Side-chain swaps in a minibinder against a Micromonospora DUF4760 protein

The target was a DUF4760 domain-containing protein from an unclassified Micromonospora, or possibly one domain of it: MTVVFAVRQLRSAQTANQTLVAIELLTRDRSSDEFIRAEDFVLNELAARHPPPGISVSALPVEARHHVVRLSLYYNGLGQMLAFEAVDPRLLMGTVSYRSRQAWRILEPYILAERAQRGETYLSHFEHLVHTATHNPWATAVRKFDLKHFASYPADLGMNDSVTKAKSREHEIA

The starting binder was a 74-residue helical minibinder: MMSPQQLMKILFRLMQAVQEMSYYGEISEEEYERKEKLLAQLFPKLRNGDLEEVERILKEEFPDLLEEIEEEEQ

Backbone model:
């Protein structure tokens, strides 16, 4: 009987599909000149050129709006993948956690203003991605994944405590 | 008959297309929510290996978008 083997092959193929989709998502748009310019504009110029609050996404001048939309739809798509369990959440969080939180912080006043016309669910998956990333900061990822590093982290990460407790003095198998 | 990789890429492309249609006002917010919920239900089915079911639903519910995606891939 090959049913058990067929089930394992199906699950291996599905895992590979999720990884390939995630790699495509994370590399396809992020490496384009268009995305790089959009991210740079949003992070470094948007708020200075078009000060919040009171400006919705639709109300931005066309050049600024195109950058905001490009970046917003990218992160919203990743948030959809996270919510639909289409990709490994660890891959997403390890790659875009910092940038997605930066982008949301800047875009939030424009997005909230746009929700008055489009509805409260406008870019809700982008918000979901950021909320998830906020509850999994890089310091938590360092401890959870045992990331190697050159500098000491703050003691509240537990690294100094665990080294001191485990190594110093009480191998009391006795 | 489509492979799991082909179906996954199609699901991803459909999600992007529906999202763009909503942004540009080509579908209503209610239609967007309906289509998005349907697509969300298809990912678990694909993960569980229900390939024929996923393909059937895609052809039934997204015939025009599926045709457009196939034209873009050419």
């Amino acid at each position: 009987m090959t049913v058990v083997f067929a089930v394992r092959q199906l699950r291996s193929a599905q895992t590979a599909n999720q990884t390939l989709v995630a790699i495509e998502l994370l590399t396809r748009d992020r490496s384009s000149d268009e995305f790089i310019r959009a991210e740079d504009f949003v992070l470094n110029e948007l708020a200075a050129r078009h000060p919040p609050p009171g400006i919705s996404v639709s109300a931005l001048p066309v050049e600024a709006r195109h950058h905001v939309v490009r970046l917003s739809l990218y992160y919203n798509g990743l948030g959809q993948m996270l919510a639909f369990e289409a990709v490994d959440p660890r891959l997403l969080m390890g790659t875009v956690s910092y940038r997605s939180r930066q982008a949301w912080r800047i875009l939030e006043p424009y997005i909230l203003a746009e929700r008055a016309q489009r509805g409260e669910t406008y870019l809700s998956h982008f918000e979901h991605l950021v909320h998830t990333a906020t509850h999994n900061p890089w310091a938590t990822a360092v401890r959870k994944f045992d990331l190697k590093h050159f500098a000491s982290y703050p003691a509240d990460l537990g690294m100094n405590d665990s080294v001191t407790k485990a190594k110093s003095r009480e191998h009391e198998i006795a | 008959m489509m492979s799991p990789q082909q179906l996954m890429k199609i699901l991803f492309r459909l999600m992007q297309a529906v999202q763009e249609m909503s942004y540009y006002g080509e579908i209503s917010e209610e239609e967007y929510e309906r289509k998005e919920k349907l697509l969300a239900q298809l990912f678990p089915k694909l993960r569980n290996g229900d390939l024929e079911e996923v393909e059937r639903i895609l052809k039934e519910e997204f015939p025009d978008l599926l045709e457009e995606i196939e034209e873009e891939e050419q």

The site was a mostly helical surface of the target, where nonpolar residues such as Val21, Leu25, Met81 and Phe84 mingled with polar and charged ones such as Asn17, Gln80 and Arg118. The binder's first two helices lay against it. All structures and binding outcomes here came from computer models, and none was measured. Each mutant was built on, and compared with, the best design so far, called the reference.

Mutant 1 combined p.Gln19Leu and p.Glu36Asp. Binder Gln19 had touched target Leu73 and hydrogen-bonded to Asn76, while binder Glu36 had met target Phe84 and hydrogen-bonded to His125. Predicted binding was reduced, and the starting design remained the reference. The complex could not be modelled reliably. Leucine cannot form side-chain hydrogen bonds and aspartate has less reach than glutamate, so either swap could have been responsible.

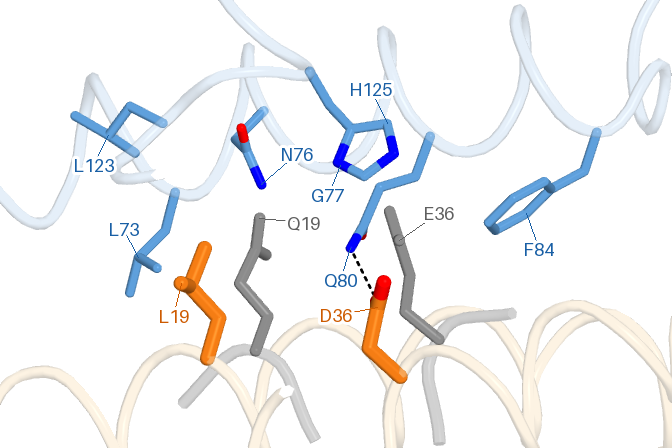
p.Gln19Leu and p.Glu36Asp near target Leu73, Asn76, Phe84 and His125, with old side chains in gray, new ones in orange and target residues in blue. Dashes in these pictures mark polar contacts in a single prediction; some don't hold up in repeat predictions, and the text doesn't count them.

Mutant 2 paired p.Tyr23Leu with p.Phe43Thr. Binder Tyr23 had rested against target Val69 and Arg118, with a backbone hydrogen bond to the latter, and binder Phe43 against target Met81, Phe84 and Ala86. The pair was predicted to impair binding and was dropped. No dependable placement emerged. Removing both aromatic rings may have cost too much buried surface.

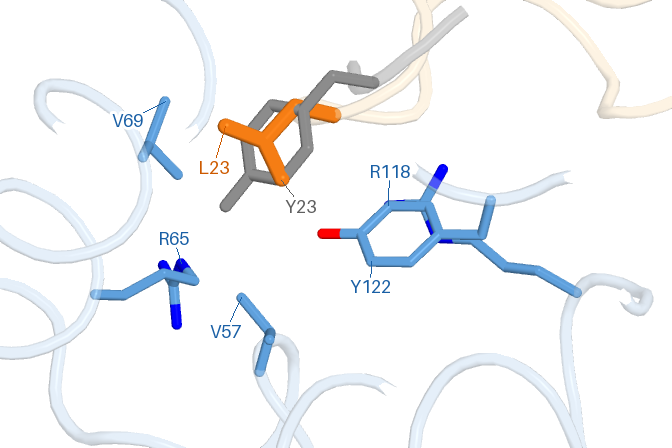
p.Tyr23Leu beside target Val69, Arg118 and Tyr122.

Mutant 3 carried p.Glu29Ala, in the second helix, where binder Glu29 had only grazed target Arg118 and Thr121. Predicted binding was essentially unchanged, so the reference stayed. Alanine made no lasting contact, and a backbone hydrogen bond between binder Tyr23 and target Arg118 disappeared. The glutamate apparently contributed little in this design.

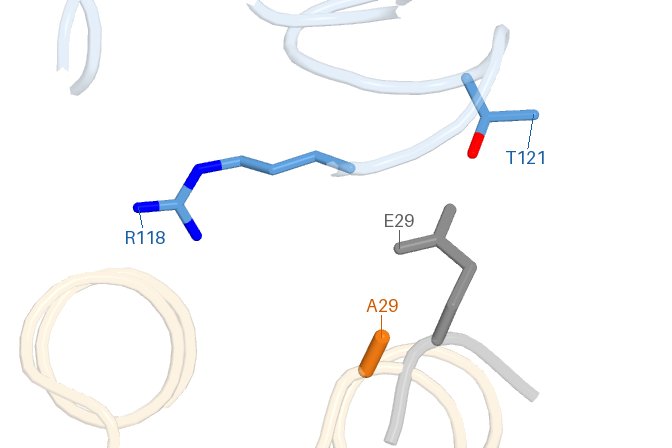
p.Glu29Ala beside target Arg118 and Thr121.

Mutant 4 introduced p.Glu33Gln at a binder residue that had just brushed target Thr121. It was predicted to bind about as well as the reference and was not kept. Glutamine was equally peripheral, suggesting that charge mattered little here. Elsewhere, binder Phe12 reached target Gly77, and binder Tyr32 lost its hydrogen bond to target Gln80.

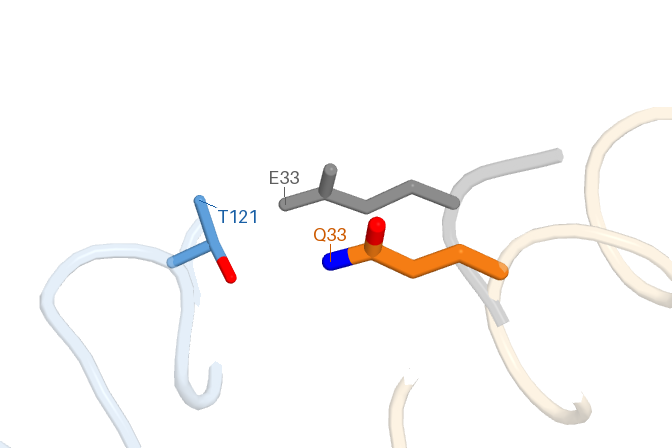
p.Glu33Gln beside target Thr121.

Mutant 5 joined p.Tyr23Pro with p.Asn48His. Binder Tyr23 had engaged target Val69 and Arg118, whereas binder Asn48 had hardly reached target Leu10 and Gln14. The modelled interface deteriorated, and both swaps were discarded. The binder's position became uncertain. Proline lacks a backbone amide hydrogen and may have distorted the first helix, although the histidine could not be excluded as a cause.

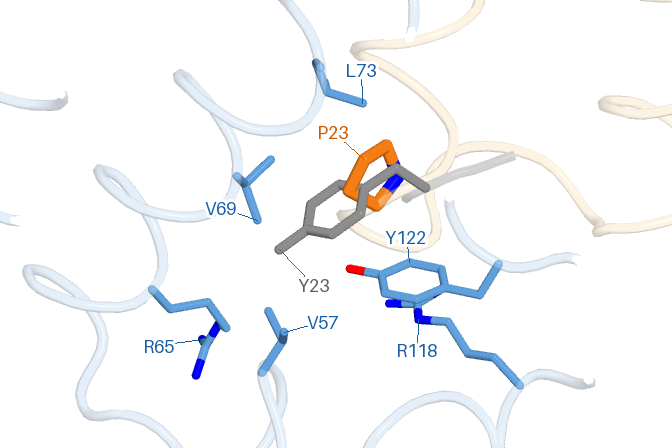
p.Tyr23Pro beside target Val69, Arg118 and Tyr122.

Mutant 6 made the single swap p.Tyr23Glu, replacing the binder ring that lay against target Val69 and Arg118. This was predicted to improve binding, and the mutant became the reference. Glu23 formed salt bridges and backbone hydrogen bonds with target Arg65 and Arg118, hydrogen-bonded to Tyr122 and still touched Val69. Binder Tyr24 also settled against target His66 and Val69, and binder Glu29 against target Arg118. A carboxylate probably suited these arginines better than a neutral ring had.

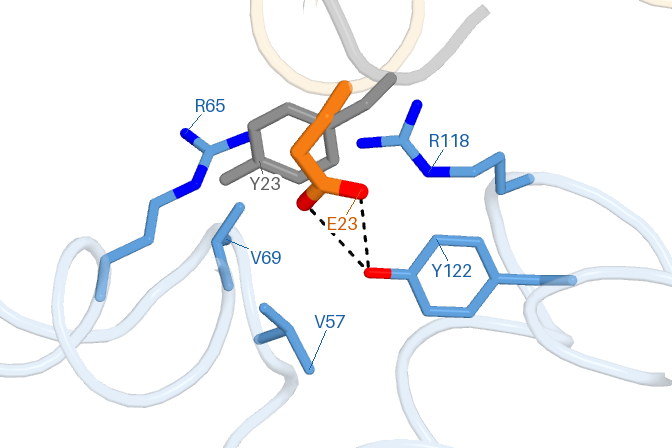
p.Tyr23Glu among target Arg65, Val69, Arg118 and Tyr122.

Mutant 7 combined p.Glu23Met and p.Phe43Tyr. Binder Glu23 had bridged target Arg65 and Arg118, and binder Phe43 had covered target Met81, Phe84 and Ala86. The mutant was predicted to bind worse and was set aside. Met23 touched target Val69, Leu73, Tyr122 and Leu123 but could form no salt bridges, while Tyr43 lost target Met81. Nonpolar contact may have been a poor exchange for charge pairing, though the effects of the two swaps were not separated.

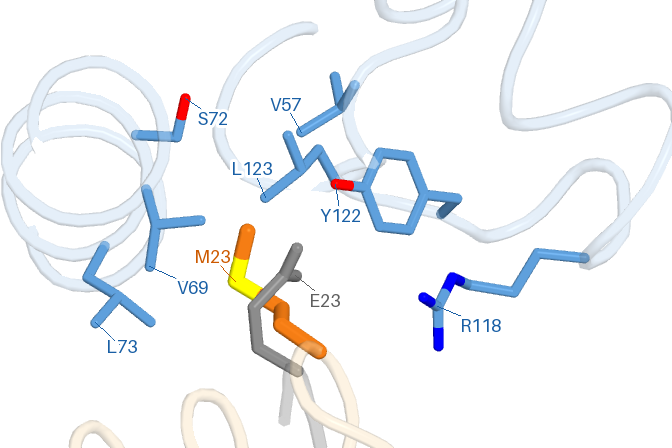
p.Glu23Met among target Val69, Leu73, Arg118, Tyr122 and Leu123.

Mutant 8 carried p.Tyr24Ala, removing a binder ring that had leaned on target His66 and Val69. Predicted binding was reduced, so Tyr24 was retained. Alanine had no stable partner, and neighbouring binder Glu23 lost its salt bridge and backbone hydrogen bond to target Arg65. The tyrosine therefore seemed both to supply contact and to steady the polar network next to it.

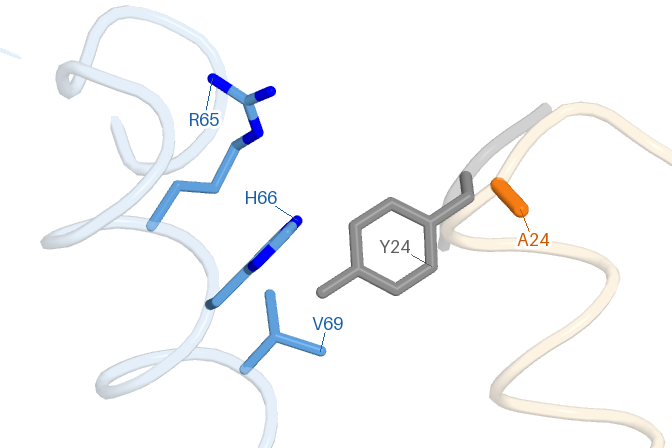
p.Tyr24Ala beside target Arg65, His66 and Val69.

Mutant 9 brought together p.Gln5Phe and p.Glu20Arg. In the reference, binder Gln5 had touched target Asn17, and binder Glu20 had skimmed target Leu73. The modelled interface improved, and both swaps were carried forward in a new reference. Phe5 spread over target Leu20, Val21 and Glu24, while Arg20 remained marginal. Added nonpolar burial was a plausible explanation, but this pair alone could not establish which swap helped.

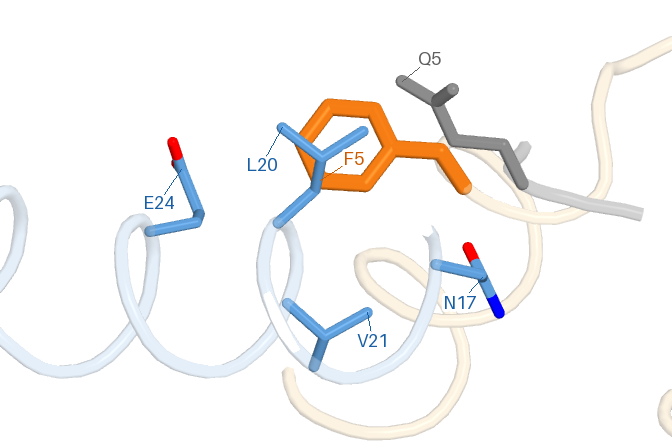
p.Gln5Phe beside target Asn17, Leu20, Val21 and Glu24.

Mutant 10 shortened a binder side chain with p.Gln19Asn. Gln19 had contacted target Leu73 and hydrogen-bonded to Asn76 and Gln80. Predicted binding stayed about level, and glutamine was kept. Asn19 held only the bond to target Gln80, but binder Met15 gained contact with target Gly77 and Met81, and binder Gln16 bonded to target Asp29. Such adjustments may have offset the shorter reach and small losses elsewhere.

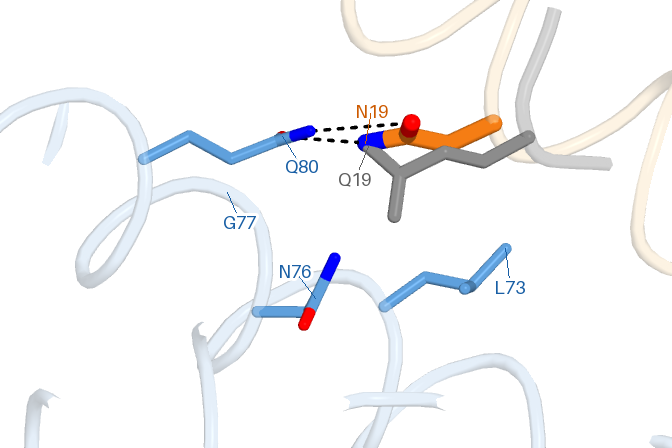
p.Gln19Asn near target Leu73, Asn76 and Gln80.

Mutant 11 carried p.Met8Leu, where binder Met8 had lain against target Val21 and Ala86. The swap made no appreciable difference to predicted binding and was not adopted. Leucine kept target Val21 but no longer reached Ala86. Preserving the nonpolar contact with the valine may have been sufficient.

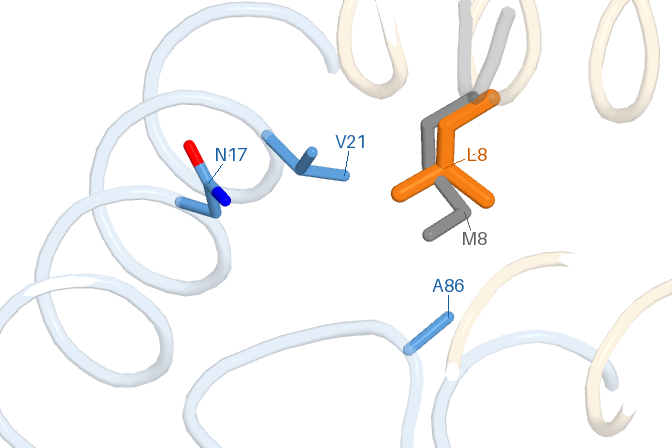
p.Met8Leu near target Asn17, Val21 and Ala86.

Mutant 12 introduced p.Phe5Glu in place of the binder ring covering target Leu20, Val21 and Glu24. It was predicted to impair binding, and the reference stood. Glu5 touched only target Asn17, much as the earlier glutamine had. This supported a role for the ring in covering the nonpolar patch, although a negative charge near target Glu24 could also have been unfavorable.

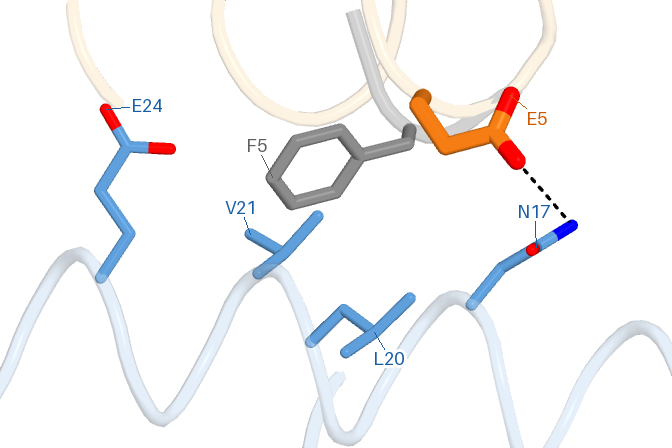
p.Phe5Glu beside target Asn17, Leu20, Val21 and Glu24.

Mutant 13 enlarged a second-helix residue with p.Ala40Phe. Binder Ala40 had sat against target Phe84. Predicted binding was much the same, so alanine stayed. The new ring also touched only that phenylalanine, suggesting that there was room for bulk but little further surface to gain.

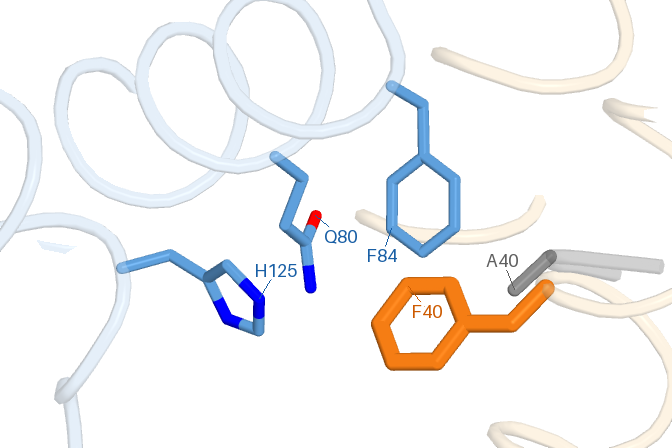
p.Ala40Phe near target Gln80, Phe84 and His125.

Mutant 14 paired p.Phe12Ala with p.Glu23Trp. Binder Phe12 had contacted target Leu25, Gly77 and Met81, while binder Glu23 had paired with target Arg65 and Arg118 and hydrogen-bonded to Tyr122. The mutant was predicted to bind far worse and was abandoned. Ala12 still touched target Leu25 and Met81, but not Gly77. Trp23 lay against target Val69 and Tyr122 without any of the glutamate's polar bonds. Weakening two separate regions together may explain the size of the loss, but neither swap's share was known.

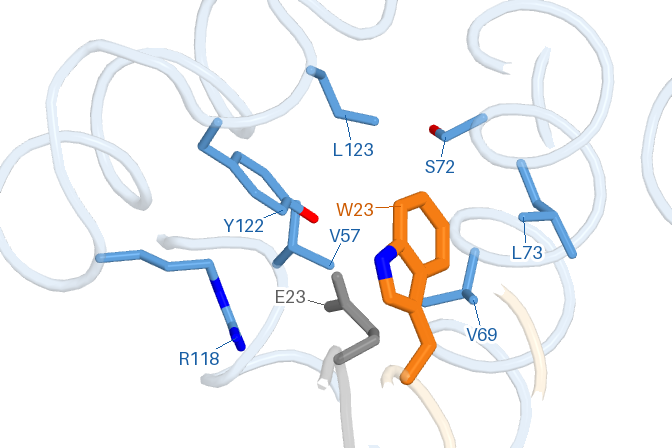
p.Glu23Trp among target Val69, Arg118 and Tyr122.

Mutant 15 carried p.Gln16Trp, at a binder residue that had hydrogen-bonded to the backbone of target Leu73. The modelled interface deteriorated, leaving the reference in place. Tryptophan contacted target Leu73 and Tyr74 but lost the hydrogen bond. Binder Phe12 also shifted from target Gly77 toward Val21, and binder Met8 left target Ala86. The bulky ring may have disturbed the seating of the first helix.

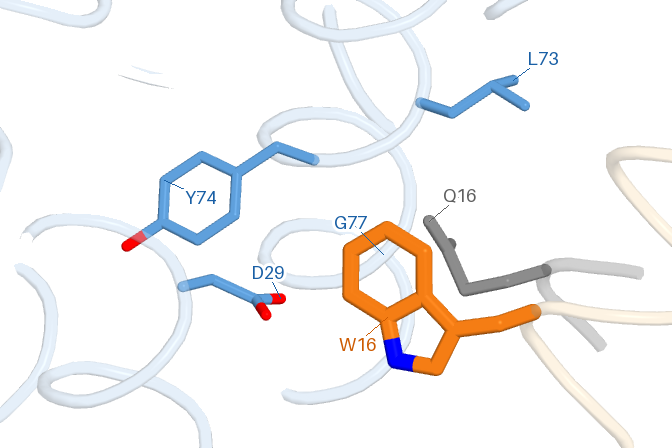
p.Gln16Trp near target Asp29, Leu73, Tyr74 and Gly77.

Mutant 16 added a hydroxyl group through p.Phe12Tyr. Binder Phe12 had nestled against target Leu25, Gly77 and Met81. Predicted binding was improved, and this mutant became the reference. Tyr12 touched the same residues and showed no new hydrogen bond, so the contacts did not explain the gain.

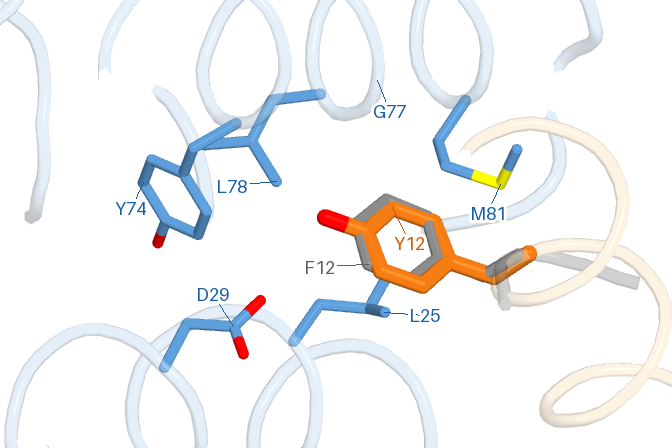
p.Phe12Tyr among target Leu25, Asp29, Tyr74, Gly77 and Met81.

Mutant 17 introduced p.Met8Tyr, replacing the binder methionine beside target Val21 and Ala86. Predicted binding was effectively unchanged, and the swap was not retained. Tyrosine kept both contacts and added target Asn17, while binder Phe5 lost its backbone hydrogen bond to that residue. Together with the leucine result, this suggested a position tolerant of different hydrophobic shapes.

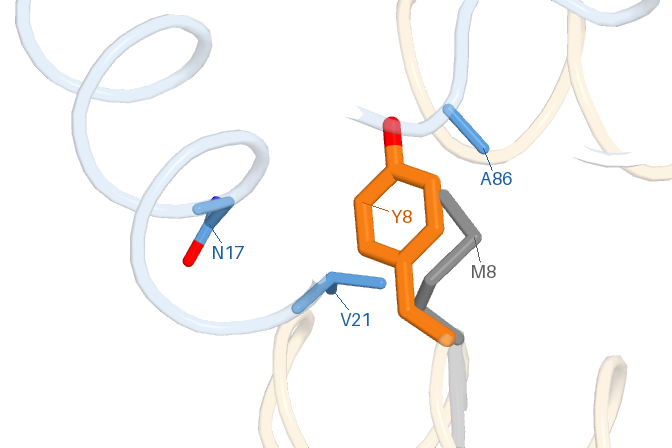
p.Met8Tyr near target Asn17, Val21 and Ala86.

The best design overall was mutant 16, carrying p.Gln5Phe, p.Phe12Tyr, p.Glu20Arg and p.Tyr23Glu. It was predicted to bind far better than the starting design, and its interface was modelled with confidence. Its sequence was: MMSPFQLMKILYRLMQAVQRMSEYGEISEEEYERKEKLLAQLFPKLRNGDLEEVERILKEEFPDLLEEIEEEEQ

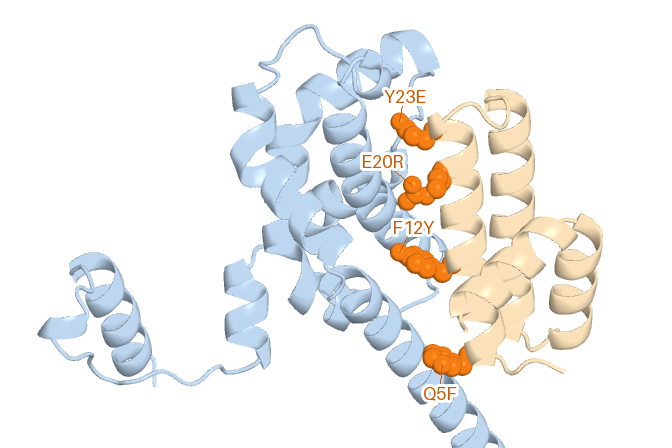
The whole final complex, with the target in pale blue, the binder in pale orange and side chains that differ from the start as orange spheres.

Against this target, the predictions favored a first helix with aromatic contacts along its length and an acidic anchor near its end. At binder position 5, phenylalanine suited target Leu20 and Val21. At position 12, tyrosine was preferred to phenylalanine against target Leu25, Gly77 and Met81. Glutamate at binder position 23 paired with target Arg65 and Arg118, supported by binder Tyr24 against target His66 and Val69. Between these regions, binder Gln16 and Gln19 supplied hydrogen bonds, with asparagine tolerated at 19. In the second helix, binder Phe43 covered target Met81, Phe84 and Ala86, though it was never changed alone.

The predictions argued against glutamate at binder position 5, tryptophan at 16 and alanine at 24. Mutants with leucine, proline, methionine or tryptophan at 23 also fared worse, but each included a second swap. The substitutions tried at binder positions 8, 29, 33 and 40 changed little, and the value of Arg20 was unresolved. Overall, the models favored rings over the target's nonpolar patches and a carboxylate between Arg65 and Arg118, while extra bulk alone offered no dependable gain.